Researcher: The target is an anti-sigma factor from Actinomycetes: MDCQQFVELVTDYLEDRLDGPTRASFEQHVQACPGCDTYLDQIRESRRALGRVVLDTISPDARGQLLAAFRTWRSERSGGSGSG

The starting minibinder is: GLEEIKKLMRDVLALAKMGQYLIEEKEEEEMEGLSEEEKEEIREFARVFPKIDDRILFRYFKENGKKPLSEEEIIKIFFEAALELLKLIFKIN

Folding the sequences together gives this model.
Amino acid sequence: MDCQQFVELVTDYLEDRLDGPTRASFEQHVQACPGCDTYLDQIRESRRALGRVVLDTISPDARGQLLAAFRTWRSERSGGSGSG
Amino acid sequence: GLEEIKKLMRDVLALAKMGQYLIEEKEEEEMEGLSEEEKEEIREFARVFPKIDDRILFRYFKENGKKPLSEEEIIKIFFEAALELLKLIFKIN
Repeated sequence: MDCQQFVELVTDYLEDRLDGPTRASFEQHVQACPGCDTYLDQIRESRRALGRVVLDTISPDARGQLLAAFRTWRSERSGGSGSG
Repeated sequence: GLEEIKKLMRDVLALAKMGQYLIEEKEEEEMEGLSEEEKEEIREFARVFPKIDDRILFRYFKENGKKPLSEEEIIKIFFEAALELLKLIFKIN
């Protein structure tokens, strides 16, 4: 596992969504890479920082727009012809 | 124009924050009246946003000699991630 692969898995790791082999590889990388260990701690702290950012409440209309676009984007990725 | 994009970026962050609270099972009055299907969609939205944010954070972390980023830098990166997600879901070049 390289540092780029590590970064792509951080969120799934923190939410306990990695399977056993992938989790073990991730944890081995953290032990072998002090910079990535520090980065993992930084990610934990950044989520608290998001909670402290003062943001207006999203309106139902804006929420609906964003979720509709997001739903379409996910559908195109899920139904993509990449195996084609 | 620019003001509309900035508003959308703030809305993305607000939605991501709401989804993170739903994942952590924190109750907000604003979440009353949402169906379980709507809550799950918001959770999924919040799972994609942090993956984009994490990649951008890592790039900045490396560029700063692997020292922790300040809160101001992290907030800047939140807005960068919001813009990237907007480009993906609205197909803006």

Modeller: Every structure and effect here comes from comparing computed models of the complex, not from measurement.

Researcher: The first candidate is p.Leu13His + p.Phe78Val + p.Leu88Met. Binder Leu13 touches target Leu55, Phe78 covers target Ser46, Ala49, Leu50 and Val53, and Leu88 meets target Trp73. Is the binder predicted to attach better?

Modeller: No, far less well, so the parent sequence stays. No reliable binding arrangement emerges; reduced hydrophobic packing is a possible cause.

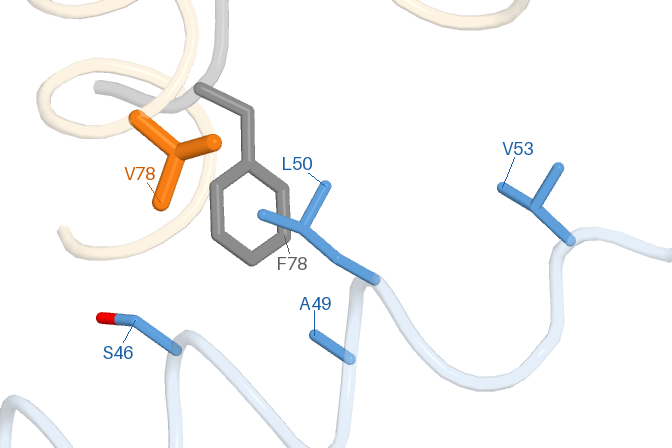
Binder p.Phe78Val, old side chain gray and new orange, with target Ser46, Ala49, Leu50 and Val53 in blue. Only one of the repeated predictions is pictured each time, with dashes for its possible hydrogen bonds; the discussion ignores those that don't recur across predictions.

Researcher: Binder Ala14 touches target Leu55, Leu57 meets target Tyr39 and Ile43, and Phe58 meets target Val7 and Tyr39. With p.Ala14Ser + p.Leu57Phe + p.Phe58Trp, which way does predicted binding move?

Modeller: Sharply upward, and this becomes the parent sequence. Ser14 adds hydrogen bonds to the target backbone at Asp56 and Ile58. Phe57 extends to target Gln42 and Ser46, and Trp58 to target Cys3. Both polar anchoring and broader packing could contribute.

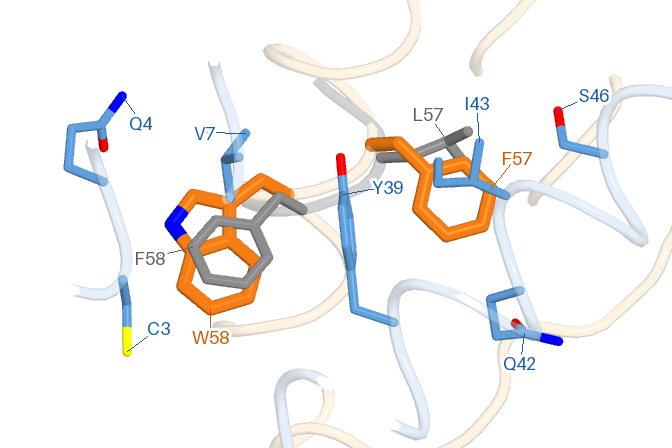
Binder p.Leu57Phe + p.Phe58Trp with target Cys3, Val7, Tyr39, Gln42, Ile43 and Ser46.

Researcher: Does p.Val12Trp + p.Leu15Asp + p.Phe57Thr help or hurt modelled binding? Besides that new ring, it replaces binder Val12, against target Leu66, and Leu15, against target Arg63, Leu66 and Leu67.

Modeller: It hurts badly, and the binder cannot be placed with confidence. Crowding, a charge buried among leucines or lost packing might be responsible.

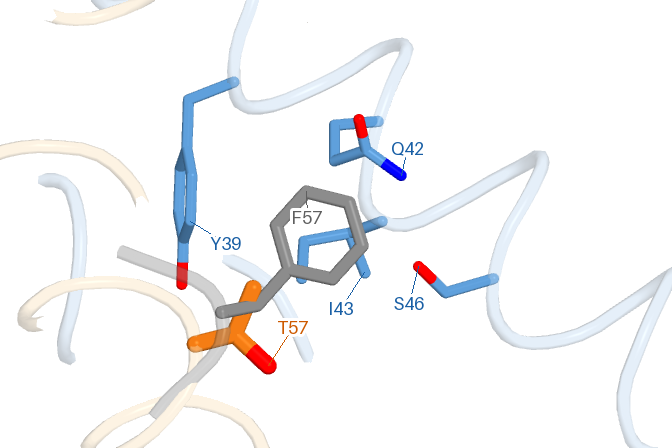
Binder p.Phe57Thr with target Tyr39, Gln42, Ile43 and Ser46.

Researcher: Binder Leu13 and Ile75 rest on target Leu55 and Val53, respectively. Is predicted binding diminished with p.Leu13Tyr + p.Ile75Met?

Modeller: Yes, greatly. Tyr13 lies against target Leu50 instead, and Met75 only grazes Val53. Binder Lys17 loses its hydrogen bond to Val53's backbone, and binder Glu44 its salt bridge to target Arg74. The new side chains may unsettle the fit.

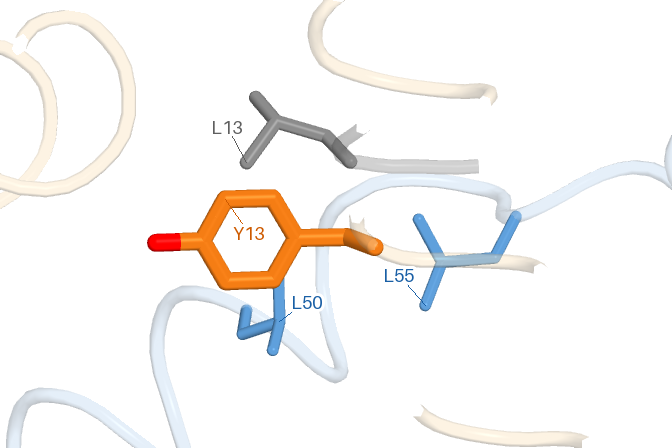
Binder p.Leu13Tyr with target Leu50 and Leu55.

Researcher: Does p.Asp54Asn + p.Trp58Phe + p.Phe78His make a weaker predicted binder? Asp54 hydrogen-bonds to target Thr11 and Tyr39, Trp58 touches target Cys3, Val7 and Tyr39, and Phe78 covers the patch around target Leu50.

Modeller: Not weaker, just equivalent, so the parent sequence stays. Asn54 and Phe58 keep those contacts. His78 hydrogen-bonds to target Ser46, perhaps offsetting its reduced packing.

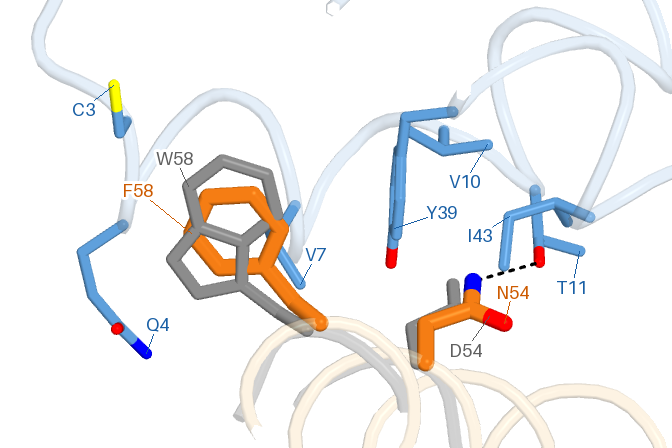
Binder p.Asp54Asn + p.Trp58Phe with target Cys3, Val7, Thr11, Tyr39 and Ile43.

Researcher: Next, p.Phe78Leu + p.Leu85Phe alters that same Phe78 and, further along the third helix, Leu85, which has no lasting target contact. Should we expect worse binding?

Modeller: No, it is predicted to bind better, and both changes carry forward. Leu78 sits against target Ala49 and Leu50, while Phe85 reaches target Phe70. Either may improve the hydrophobic fit.

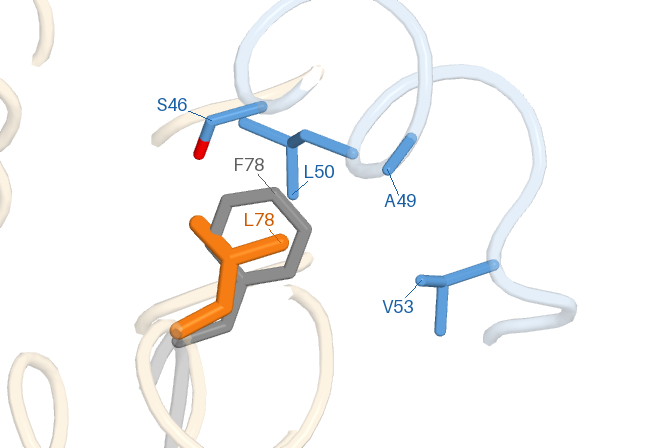
Binder p.Phe78Leu with target Ser46, Ala49, Leu50 and Val53.

Researcher: Binder Phe90 lies against target Gln65, Leu66 and Ala69. After p.Phe90Met, is modelled attachment better?

Modeller: No, about as before, so Phe90 stays. Methionine retains only Gln65, suggesting that the ring's other contacts are dispensable.

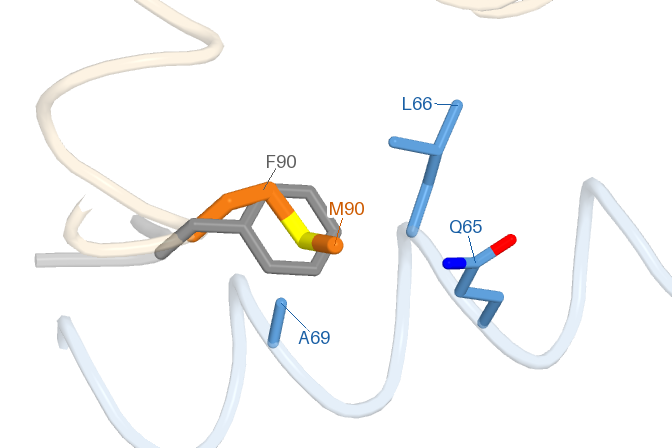
Binder p.Phe90Met with target Gln65, Leu66 and Ala69.

Researcher: Asp11, in the binder's first helix, touches target Ile58. Where would p.Asp11Thr send predicted binding?

Modeller: Downward, most likely. Thr11 meets target Ala62 and Leu66 instead. Binder Glu38 loses its salt bridge to target Arg63, and binder Phe45 leaves target Leu67, so the cost may arise beyond the changed site.

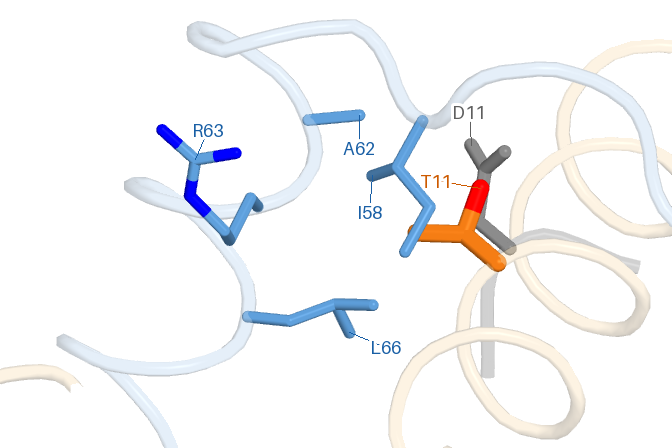
Binder p.Asp11Thr with target Ile58, Ala62, Arg63 and Leu66.

Researcher: Pro50, in the binder's second helix, only brushes target Thr11 and Arg47. Does p.Pro50His hurt or help?

Modeller: It helps predicted binding and joins the parent sequence. His50 settles against both residues, and binder Gln20 gains a hydrogen bond to target Arg47's backbone. Histidine probably fills spare room, and removing proline may also ease the helix.

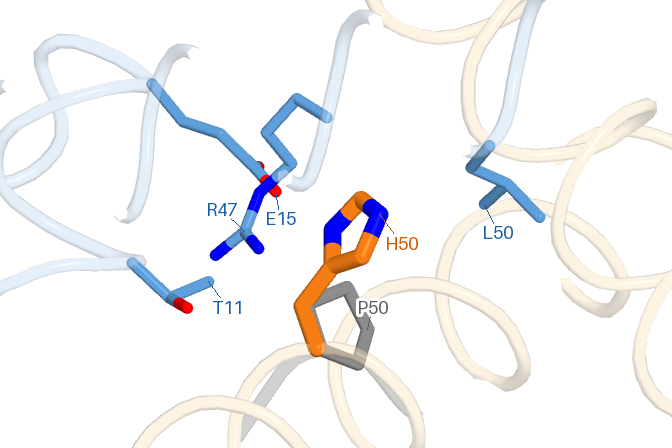
Binder p.Pro50His with target Thr11, Glu15, Arg47 and Leu50.

Researcher: Is expected binding diminished by p.Leu13Phe + p.Phe57Trp + p.Leu86Gln? Leu13 now touches target Leu50 and Leu55, Phe57 spans target Tyr39, Gln42, Ile43 and Ser46, and Leu86 grazes target Leu66.

Modeller: Yes, diminished. Both new rings keep the old partners, and Trp57 hydrogen-bonds to Gln42, but binder Leu69 loses its backbone hydrogen bond to that residue. Gln86 makes no persistent contact. Extra bulk may disturb neighbouring contacts.

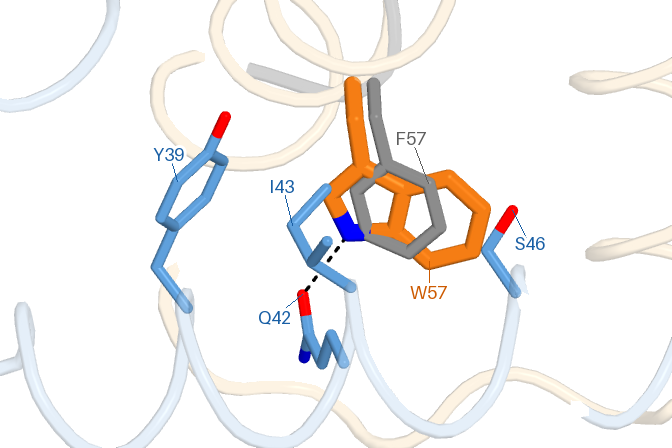
Binder p.Phe57Trp with target Tyr39, Gln42, Ile43 and Ser46.

Researcher: Does p.Arg10Lys + p.Asp54Asn + p.Trp58Phe weaken predicted binding? Arg10 touches target Leu55, Asp54 now also forms a salt bridge with target Arg47, and Trp58 has the same partners as before.

Modeller: No, it comes out equivalent and is not kept. The salt bridge goes, but packing and hydrogen bonds persist, so neither Asp54's charge nor Trp58's larger ring seems essential.

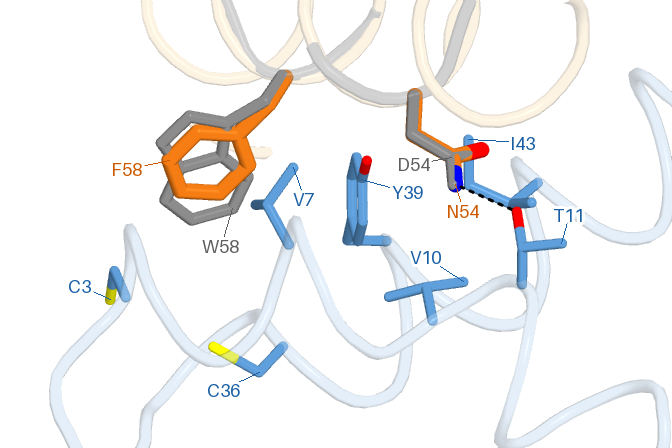
Binder p.Asp54Asn + p.Trp58Phe with target Cys3, Val7, Val10, Thr11 and Tyr39.

Researcher: Binder loop residues Leu34 and Lys66 skim target Arg63 and Thr38, respectively, while Phe85 meets target Phe70. Should p.Leu34Gln + p.Lys66Ser + p.Phe85Leu bind worse?

Modeller: No, it is predicted to roughly match the parent sequence, which stays. Gln34 still skims Arg63, while Ser66 and Leu85 lack stable contacts. This hints that the earlier gain does not depend on Phe85.

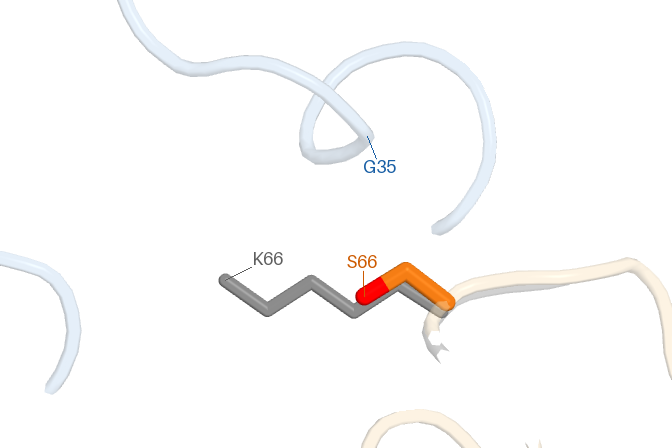
Binder p.Lys66Ser with target Gly35.

Researcher: Does p.Ile23Arg + p.Lys66Thr + p.Leu88Lys improve modelled attachment? Ile23 touches target Glu15, Lys66 grazes target Thr38, and Leu88 rests on target Trp73.

Modeller: No, it is about as before and is not adopted. Those contacts persist, with lysine's hydrocarbon stem plausibly standing in for leucine. Arg23 sits near the similarly charged target Arg47, which loses its salt bridge to binder Asp54, without evident net cost.

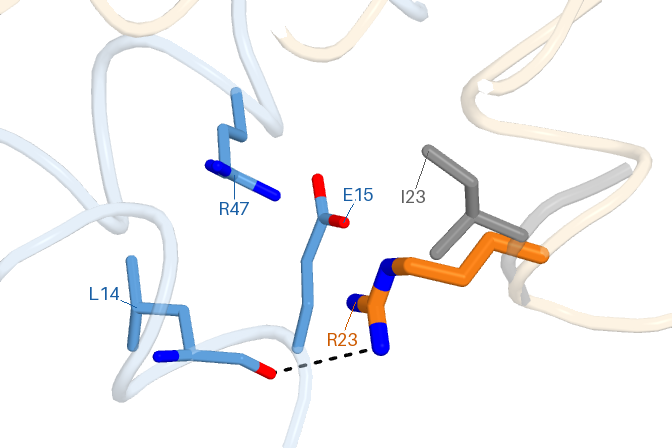
Binder p.Ile23Arg with target Leu14, Glu15 and Arg47.

Researcher: Binder Gln20 and His50 both contact target Arg47, and Phe57 covers the patch around target Ile43. Where does predicted binding go with p.Gln20Leu + p.His50Phe + p.Phe57Val?

Modeller: Probably nowhere, so the parent sequence stands. Leu20 loses the backbone hydrogen bond, Phe50 meets target Arg47 and Leu50, and Val57 keeps target Tyr39 and Ile43. Nonpolar packing may make up for the losses.

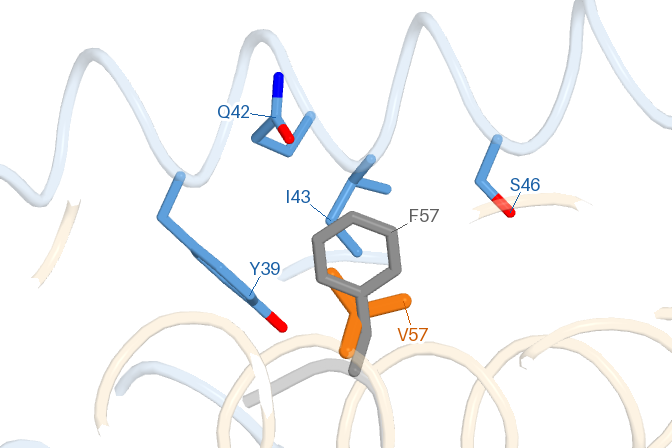
Binder p.Phe57Val with target Tyr39, Gln42, Ile43 and Ser46.

Researcher: Does p.Gln20Asn + p.Phe57Ile, at two of those same sites, help or hurt?

Modeller: Neither, by prediction, and it is not kept. Asn20 scarcely reaches target Arg47 and Leu50. Ile57 holds target Tyr39 and Ile43, which again appears sufficient.

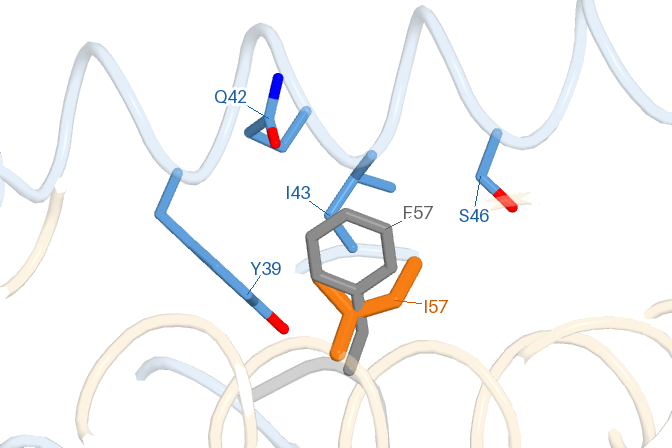
Binder p.Phe57Ile with target Tyr39, Gln42, Ile43 and Ser46.

Researcher: Pro68, in a binder loop, leans on target Thr38. Is computed binding diminished with p.Pro68Gln?

Modeller: No, it is essentially unchanged, and Pro68 stays. Gln68 touches target Gln42 instead, apparently an even trade.

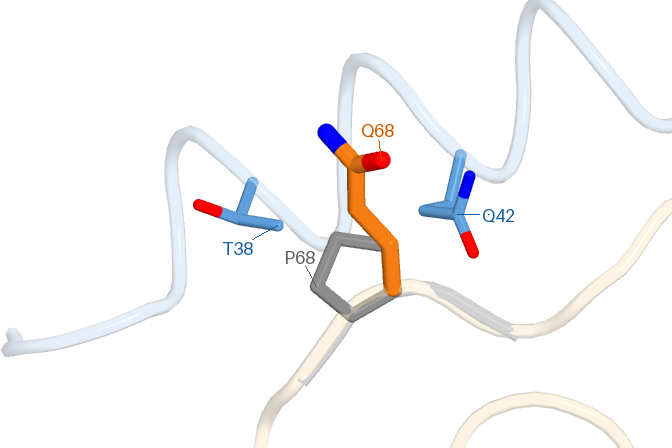
Binder p.Pro68Gln with target Thr38 and Gln42.

Researcher: Which design is best overall?

Modeller: The one carrying p.Ala14Ser + p.Pro50His + p.Leu57Phe + p.Phe58Trp + p.Phe78Leu + p.Leu85Phe. Its interface is confidently modelled, and it is predicted to bind far better than the start.

Its sequence is: GLEEIKKLMRDVLSLAKMGQYLIEEKEEEEMEGLSEEEKEEIREFARVFHKIDDRIFWRYFKENGKKPLSEEEIIKILFEAALEFLKLIFKIN

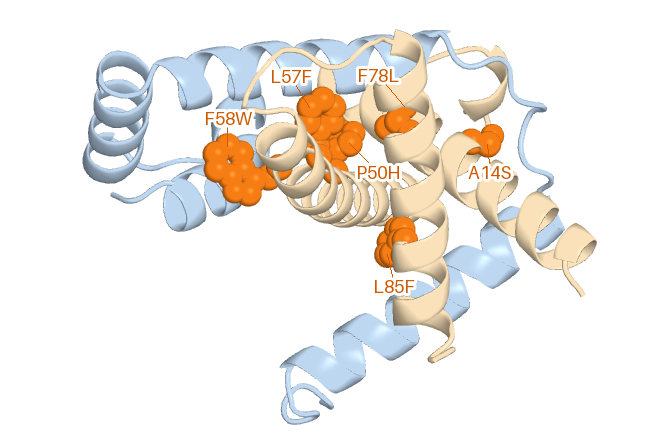
The final complex, target pale blue and binder pale orange, with side chains that differ from the start as orange spheres.

Researcher: What does this target want from a binder?

Modeller: The predictions favor hydrophobic packing with polar anchors. On the binder's first helix, that means aliphatic residues at 12, 13 and 15 against the target's leucines, Ser14 and Lys17 bonding to its backbone, and Asp11 rather than threonine.

On the second helix, they favor histidine over proline at 50, a hydrogen-bonding aspartate or asparagine at 54, and phenylalanine or tryptophan at 58. Position 57 suits a hydrophobic side chain against target Tyr39 and Ile43, apparently with no need for a ring. On the third, Leu78 paired with Phe85 is favored, while 88 and 90 seem tolerant, as do loop positions 66 and 68.

They argue against rings at binder position 13, tryptophan at 12, aspartate at 15, and threonine or tryptophan at 57, though each appears only alongside other changes, so individual blame is uncertain.